The target is a thiol-disulfide isomerase or thioredoxin from Chitinophaga arvensicola.

Target sequence: MTYLNQQLYKSMSNALPDKTHLFNNMADTTSDILQVLGAKYKGNVVYVDYWAPWCVPCMQEMRQSALLKNNFNNKPVIFLYLAIHCDQDSWEKTIKREQIKGEHYLVSDKEFDLLNKRINIIGIPRYMLIDKSGTITQTNAPRPSDLENISTAISQLLNQ

Starting minibinder sequence: MLTEEQRKELEEAAEEAKKYFKKKYPDYDVSPIIVDGDVSDVPVSDDKVKFISIDPDSYIFLAIIFKKR

Here is the predicted structure of the unmutated complex.
């Protein structure tokens, strides 16, 4: 009993949360990854969160994002987490430790360099909104802790 | 103003970022600094590659200063 409980506890603390998908390597050398992912999630409003495992303010916002996700439970809203400037192991460990639900993409430095020529991210956390057609509507969207403003923005995009 | 818990978290973040960026940019000295104030005080030069983690609501961030060797 005690050994089994310890193994179940370890498995729970090392397991991905429900409704969580980790992937990478979707762009070729010429593709803008945000355009690729916008097409992937067409039909949904996409809330994009740029983060890294070493980014303390990113972690603080992720820990507060549950209220925002509850507001849009069962709505066609994708919470897309773009991890930058980190390796695979650090990325996976952080997602499991923080239990961050959503769509997780590991952005390579090559992918980030191409993307950043267009969007010019100089610091994280950074948030963006993509509408149901895959068009970026805000390149500097409200953060999760600004719950009223981000919820209003997402609701407006859902009603288009 | 940083709390002691916030400072400890930022110090751990600085070490993790330094490890990552030193591995990726071996020709640079990588110096993460904790900034509690105005981002305009962070030095910029032609030889530096700068990446800043910004939290606009708390005025606390981790600046990562790259200086080519």
């Amino acid at each position: 009993m005690t050994y089994l409980n310890q193994q179940l506890y370890k498995s729970m603390s090392n397991a991905l949360p429900d409704k969580t998908h980790l992937f990478n390597n979707m762009a070729d050398t010429t593709s803008d990854i945000l355009q690729v992912l916008g097409a992937k999630y067409k039909g949904n409003v996409v809330y994009v969160d740029y983060w890294a495992p070493w980014c303390v303010p990113c972690m603080q916002e992720m820990r507060q994002s549950a209220l925002l996700k509850n507001n849009f439970n069962n709505k066609p809203v994708i919470f897309l987490y773009l991890a930058i400037h980190c390796d695979q192991d650090s990325w996976e460990k952080t997602i499991k430790r923080e239990q961050i639900k959503g769509e997780h993409y590991l952005v390579s430095d090559k992918e980030f360099d191409l993307l950043n020529k267009r969007i010019n991210i100089i610091g994280i956390p950074r948030y963006m909104l993509i509408d149901k057609s895959g068009t970026i509507t805000q390149t500097n969207a409200p953060r999760p802790s600004d719950l009223e403003n981000i919820s209003t923005a997402i609701s407006q995009l859902l009603n288009q | 103003m940083l709390t002691e818990e916030q400072r400890k978290e930022l110090e751990e973040a600085a070490e993790e970022a330094k490890k990552y960026f030193k591995k990726k940019y071996p020709d640079y000295d990588v110096s993460p600094i904790i900034v509690d104030g105005d981002v305009s005080d962070v030095p910029v030069s032609d030889d530096k590659v700068k990446f800043i983690s910004i939290d606009p609501d708390s005025y606390i961030f981790l600046a990562i200063i790259f200086k080519k060797r």

All structures and binding effects described here are computed, not measured.

## Mutant 1

In the computational screen, K50F, F51Y and A63R together are predicted to leave binding about unchanged. In the starting binder's second strand, F51 lies against target W54, I84, H85 and I124, whereas Y51 reaches only I122. Positions 50 and 63 make no lasting contact before or after, and binder I64 loses target W54. These losses do not explain the neutral result. The starting design remains the parent sequence.

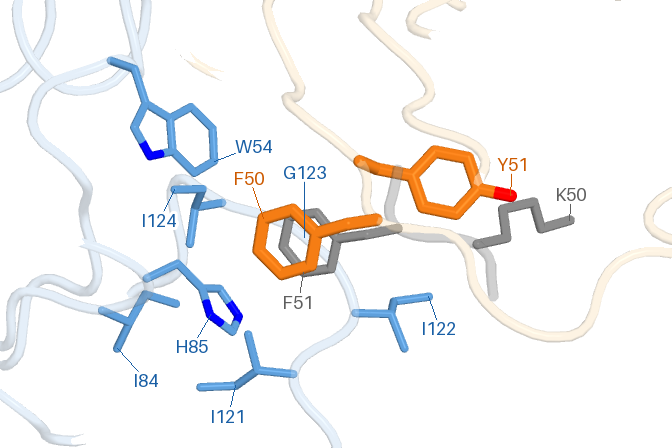
F51Y and K50F near target W54, H85 and I122, with the old binder overlaid on the new pose; old side chains are gray, new ones orange and target residues blue. Dashes in these pictures mark polar contacts in a single prediction; the description keeps to bonds found in a majority of the models.

## Mutant 2

For predicted binding, P43S is inconsequential. Neither proline nor serine engages the target from this binder loop, and the substitution is not kept.

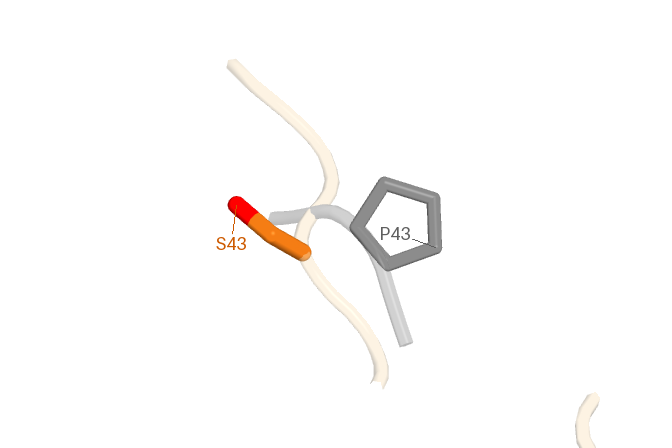
P43S, old binder overlaid on the new pose, with no target residue close enough to draw.

## Mutant 3

The Y20Q mutant shows reduced predicted binding. Y20, in the binder's first helix, rests against target H85 and C86 and hydrogen-bonds to D109. Glutamine can hydrogen-bond but lacks the broad ring, which may be what matters. The mutant cannot be placed reliably on the target, so its contacts are unknown.

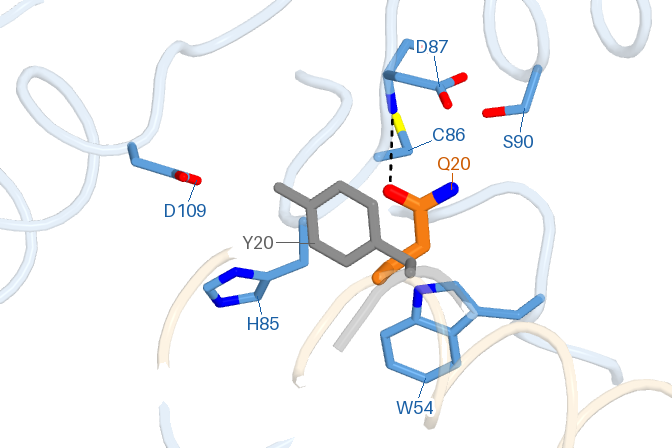
Y20Q near target H85, C86 and D109.

## Mutant 4

Here is what E9M, K50F and I52V do together: they raise predicted affinity greatly. The binder settles into a different position. On its helix, M9 gives up the glutamate's salt bridge to target R63 and extends the contact with V56 to P57 and Q60. Where K50 had no lasting partner, F50 nestles among target W54, H85, I122, G123 and I124. V52 meets target W54 and P57, while the backbone hydrogen bonds from I52 to target I122 and I124 pass to binder F51, suggesting that the strand slips by one residue.

Binder E12 also gains target V56, and Y20 gains W54 and trades its hydrogen bond to D109 for one to the C86 backbone. Better burial of nonpolar surface plausibly drives the gain, but no single substitution can take the credit, and K50F brought no benefit in mutant 1. This becomes the parent sequence.

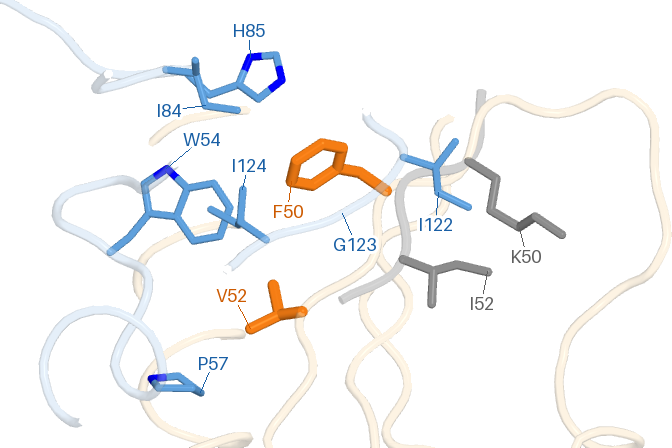
K50F and I52V near target W54, P57, H85 and I124, old binder overlaid on the new pose.

## Mutant 5

In the screen, M9T, E12F and F21S are predicted to weaken binding sharply. In the parent sequence, M9 and E12 cover target V56, and F21, farther along the helix, meets target W54 and H85. No dependable complex emerges for the mutant. Shortening positions 9 and 21 may strip cover from both patches, though the substitutions cannot be separated.

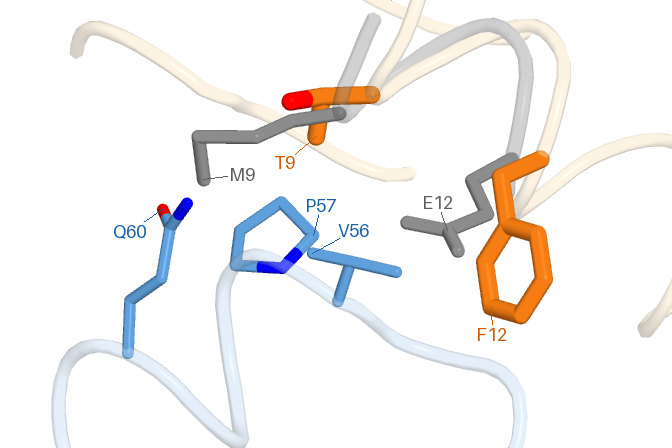
M9T and E12F near target V56, P57 and Q60.

## Mutant 6

For predicted binding, K24P is harmful. Binder K24 forms a salt bridge with target D109, which proline only grazes. Proline removes the positive charge and also disrupts helical hydrogen bonding, so either effect could account for the loss.

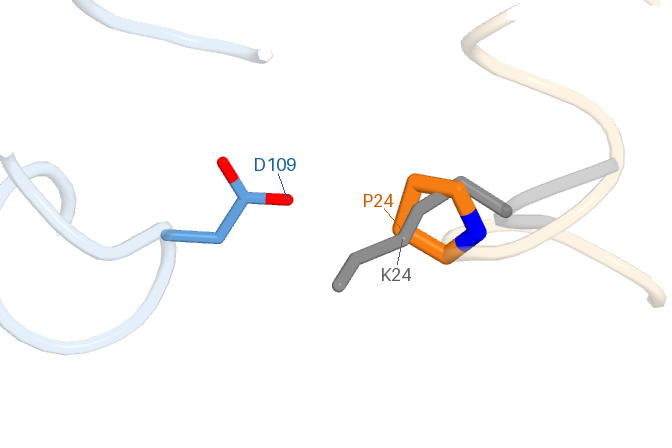
K24P beside target D109.

## Mutant 7

The F50Q mutant shows greatly reduced predicted binding. Glutamine hydrogen-bonds to target H85 but gives up the ring's snug fit among W54, H85 and I122 to I124. Binder Y20 also loses its bond to the target C86 backbone, and binder P56 leaves target R143. A polar contact appears to be a poor exchange for filling this largely nonpolar pocket.

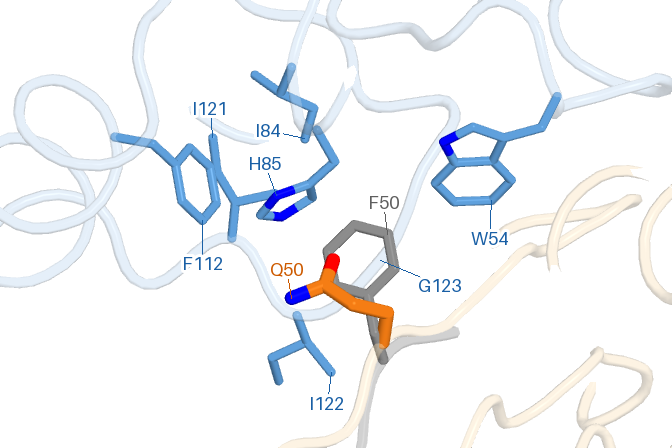
F50Q among target W54, I84, H85 and I122.

## Mutant 8

Here is what M9N, A13F and F21H do: they lower predicted affinity. N9 loses the methionine's hold on target V56, P57 and Q60, and H21 keeps target W54 but not H85. F13 spreads over target W54 through P57, where alanine met only V56.

Binder Y20 gains a hydrogen bond to target S90, and K24 reaches H85 and C86. However, binder E12 loses target V56, and E16 and A17 lose W54. The bulky F13 may prop the helix away, although the other substitutions could be as costly.

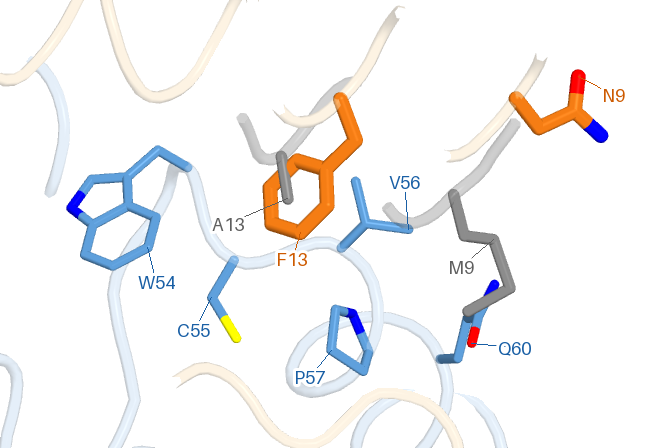
A13F and M9N near target W54, V56, P57 and Q60.

## Mutant 9

In the screen, F51Y alone is predicted to leave binding essentially unchanged. Like phenylalanine, tyrosine touches target I122 and keeps the backbone hydrogen bonds to I122 and I124. The hydroxyl adds no new contact, and the parent sequence stands.

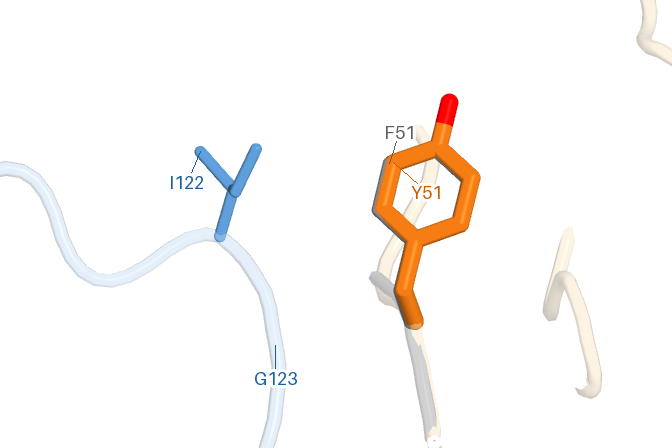
F51Y beside target I122 and G123.

## Mutant 10

For predicted binding, F51R makes little difference. Arginine loses the ring's contact with target I122, but the backbone bonds to I122 and I124 persist. Taken with F51Y, this suggests that position 51 now contributes mainly through its backbone. F51 is retained.

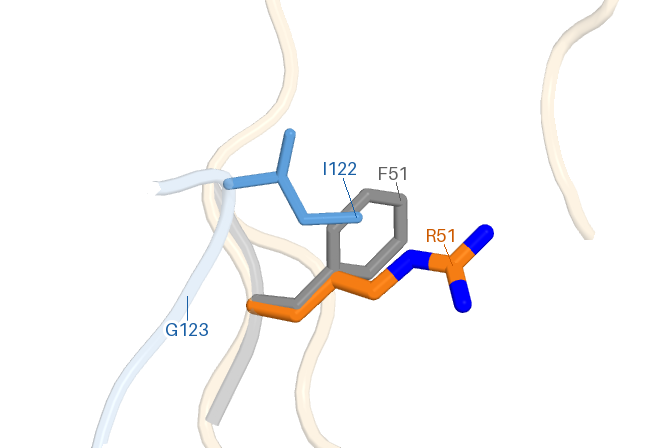
F51R beside target I122 and G123.

## Mutant 11

The F50G mutant shows far weaker predicted binding. With no side chain, position 50 loses its hold on the pocket. The binder repositions, and F51 moves against target W54, I84 and H85, much as in the starting design. Binder M9 loses target Q60, E12 loses V56 and Y20 loses W54. The pocket seems to attract an aromatic ring, but the neighboring one does not make up for F50.

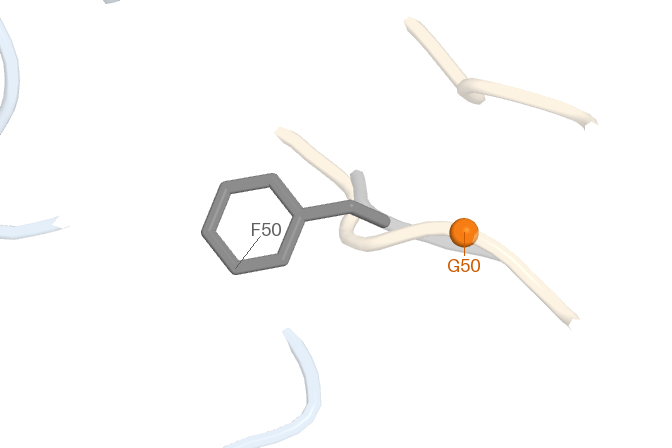
F50G, old binder overlaid on the new pose, with no target residue close enough to draw.

## Mutant 12

Here is what E16P, Y20S and F21Q do: they lower predicted affinity. P16 only brushes target W54, which the glutamate lay against. S20 keeps W54 but loses target H85 and C86, and Q21 keeps W54 while exchanging ring contact with H85 for a hydrogen bond to its backbone.

Binder K24 and Y25 pick up contacts around target H85, but E12 loses target V56 and binder P56 loses R143. Removing the aromatic rings and putting proline mid-helix are both plausible causes.

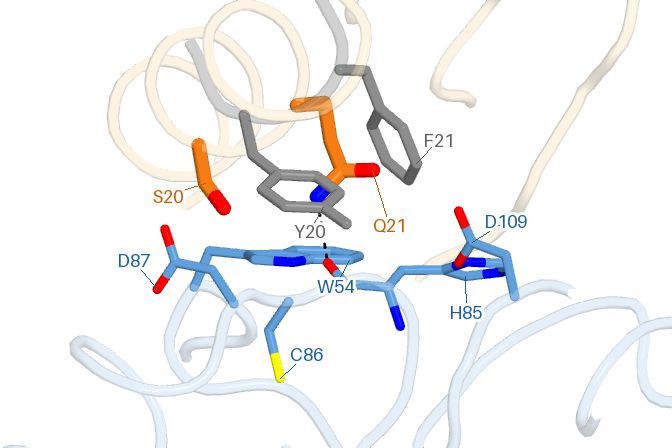
Y20S and F21Q near target W54, H85 and C86.

## Mutant 13

In the screen, A17N is predicted to weaken binding severely. The small methyl group of binder A17 sits against target W54. The mutant has no trustworthy modelled pose, but a larger, polar side chain probably fits badly where the helix passes so close to the indole ring.

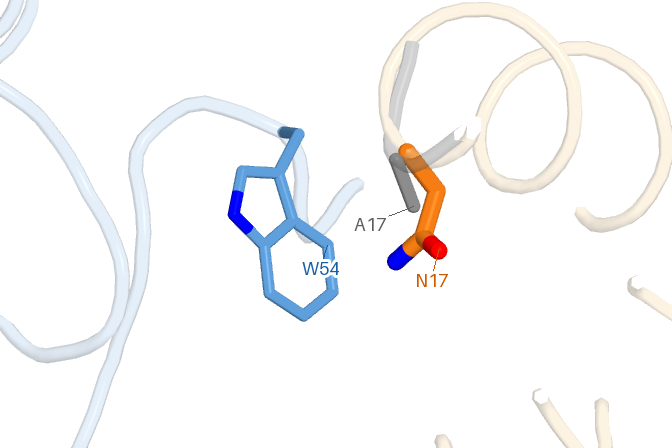
A17N beside target W54.

## Mutant 14

For predicted binding, A13T is beneficial. Binder A13 touches target V56, whereas threonine leans on W54 and hydrogen-bonds to the V56 backbone. Its methyl and hydroxyl groups seem well suited to a spot with both nonpolar surface and an available backbone partner, and it is far less bulky than the phenylalanine of mutant 8. This becomes the parent sequence.

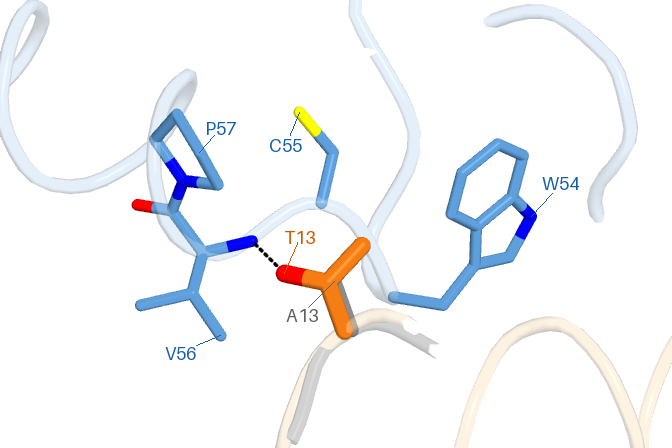
A13T near target W54 and V56.

## Mutant 15

The mutant carrying E5L, E12I and S53Q shows about the same predicted binding. L5 drops a marginal contact with target Q60, and I12 meets target V56 as the glutamate did. On the strand, Q53 loses the serine's hydrogen bond to target R143 but preserves the backbone pairing with I124. These side chains appear to have some latitude, unless their effects cancel. None is carried forward.

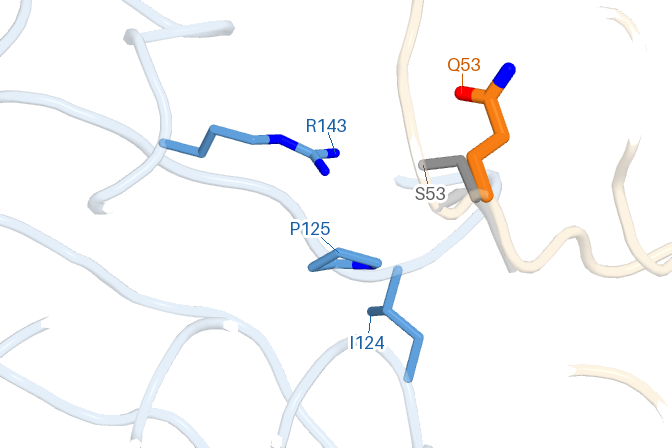
S53Q near target I124, P125 and R143.

## Mutant 16

Here is what L10W, I54T and P56D do: they lower predicted affinity. On the helix, W10 makes fuller contact with target P57 than leucine did. In the binder's loop, T54 keeps the isoleucine's contact with P57 and its backbone bond to target R143. D56 loses the proline's contact with R143 and forms no lasting salt bridge in return. That loss may contribute, though it is not isolated from the other changes.

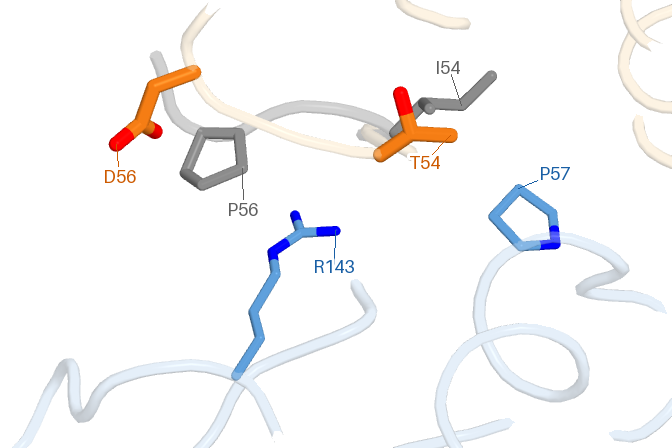
I54T and P56D near target P57 and R143.

## Mutant 17

In the screen, T13W, Y20R and P56Q are predicted to weaken binding markedly. They replace binder residues that engage target W54 and V56, the H85 and C86 patch, and R143, respectively. The mutant's placement is too uncertain to assign contacts. Crowding at position 13 and loss of the ring at 20 would both fit the earlier mutants.

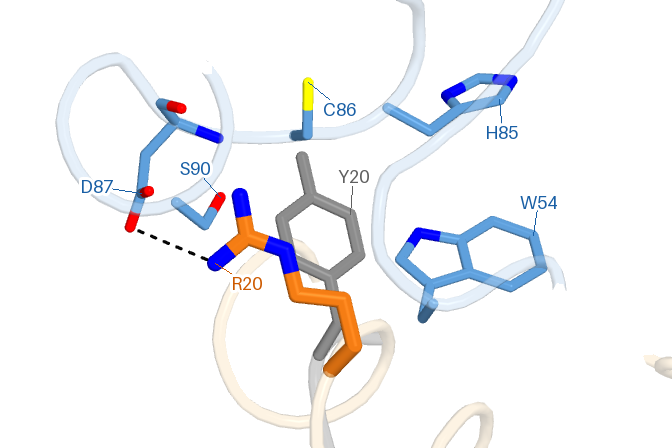
Y20R near target W54, H85 and C86.

## What the target favors

The best design is mutant 14, which carries E9M, A13T, K50F and I52V. It has a confidently modelled interface and is predicted to bind far better than the starting design.

Final sequence: MLTEEQRKMLEETAEEAKKYFKKKYPDYDVSPIIVDGDVSDVPVSDDKVFFVSIDPDSYIFLAIIFKKR

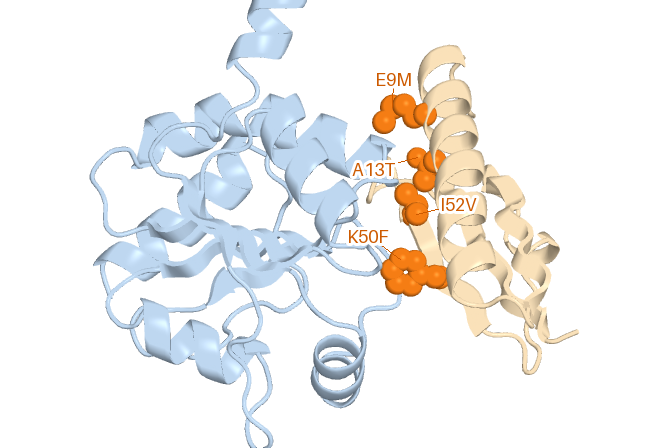
The final complex, with the target pale blue, the binder pale orange and side chains that differ from the start as orange spheres.

The predictions favor a binder that surrounds target W54 with a helix and a strand. On the strand, they favor phenylalanine at 50, in the pocket formed by target W54, H85 and I122 to I124. Binder positions 51 and 53 pair through their backbones with target I122 and I124 and seem to tolerate other side chains.

On the helix, the predictions favor threonine at 13, alanine at 17, tyrosine at 20 and lysine at 24, opposite target D109. With less certainty, since they were changed only in combinations, they also favor binder M9 and V52 near target P57, F21 against H85, and P56 against R143.

The substitutions to avoid, by these predictions, are glutamine or glycine at 50, asparagine at 17, proline in the contacting helix, loss of the aromatic rings at 20 and 21, and probably a bulky ring at 13.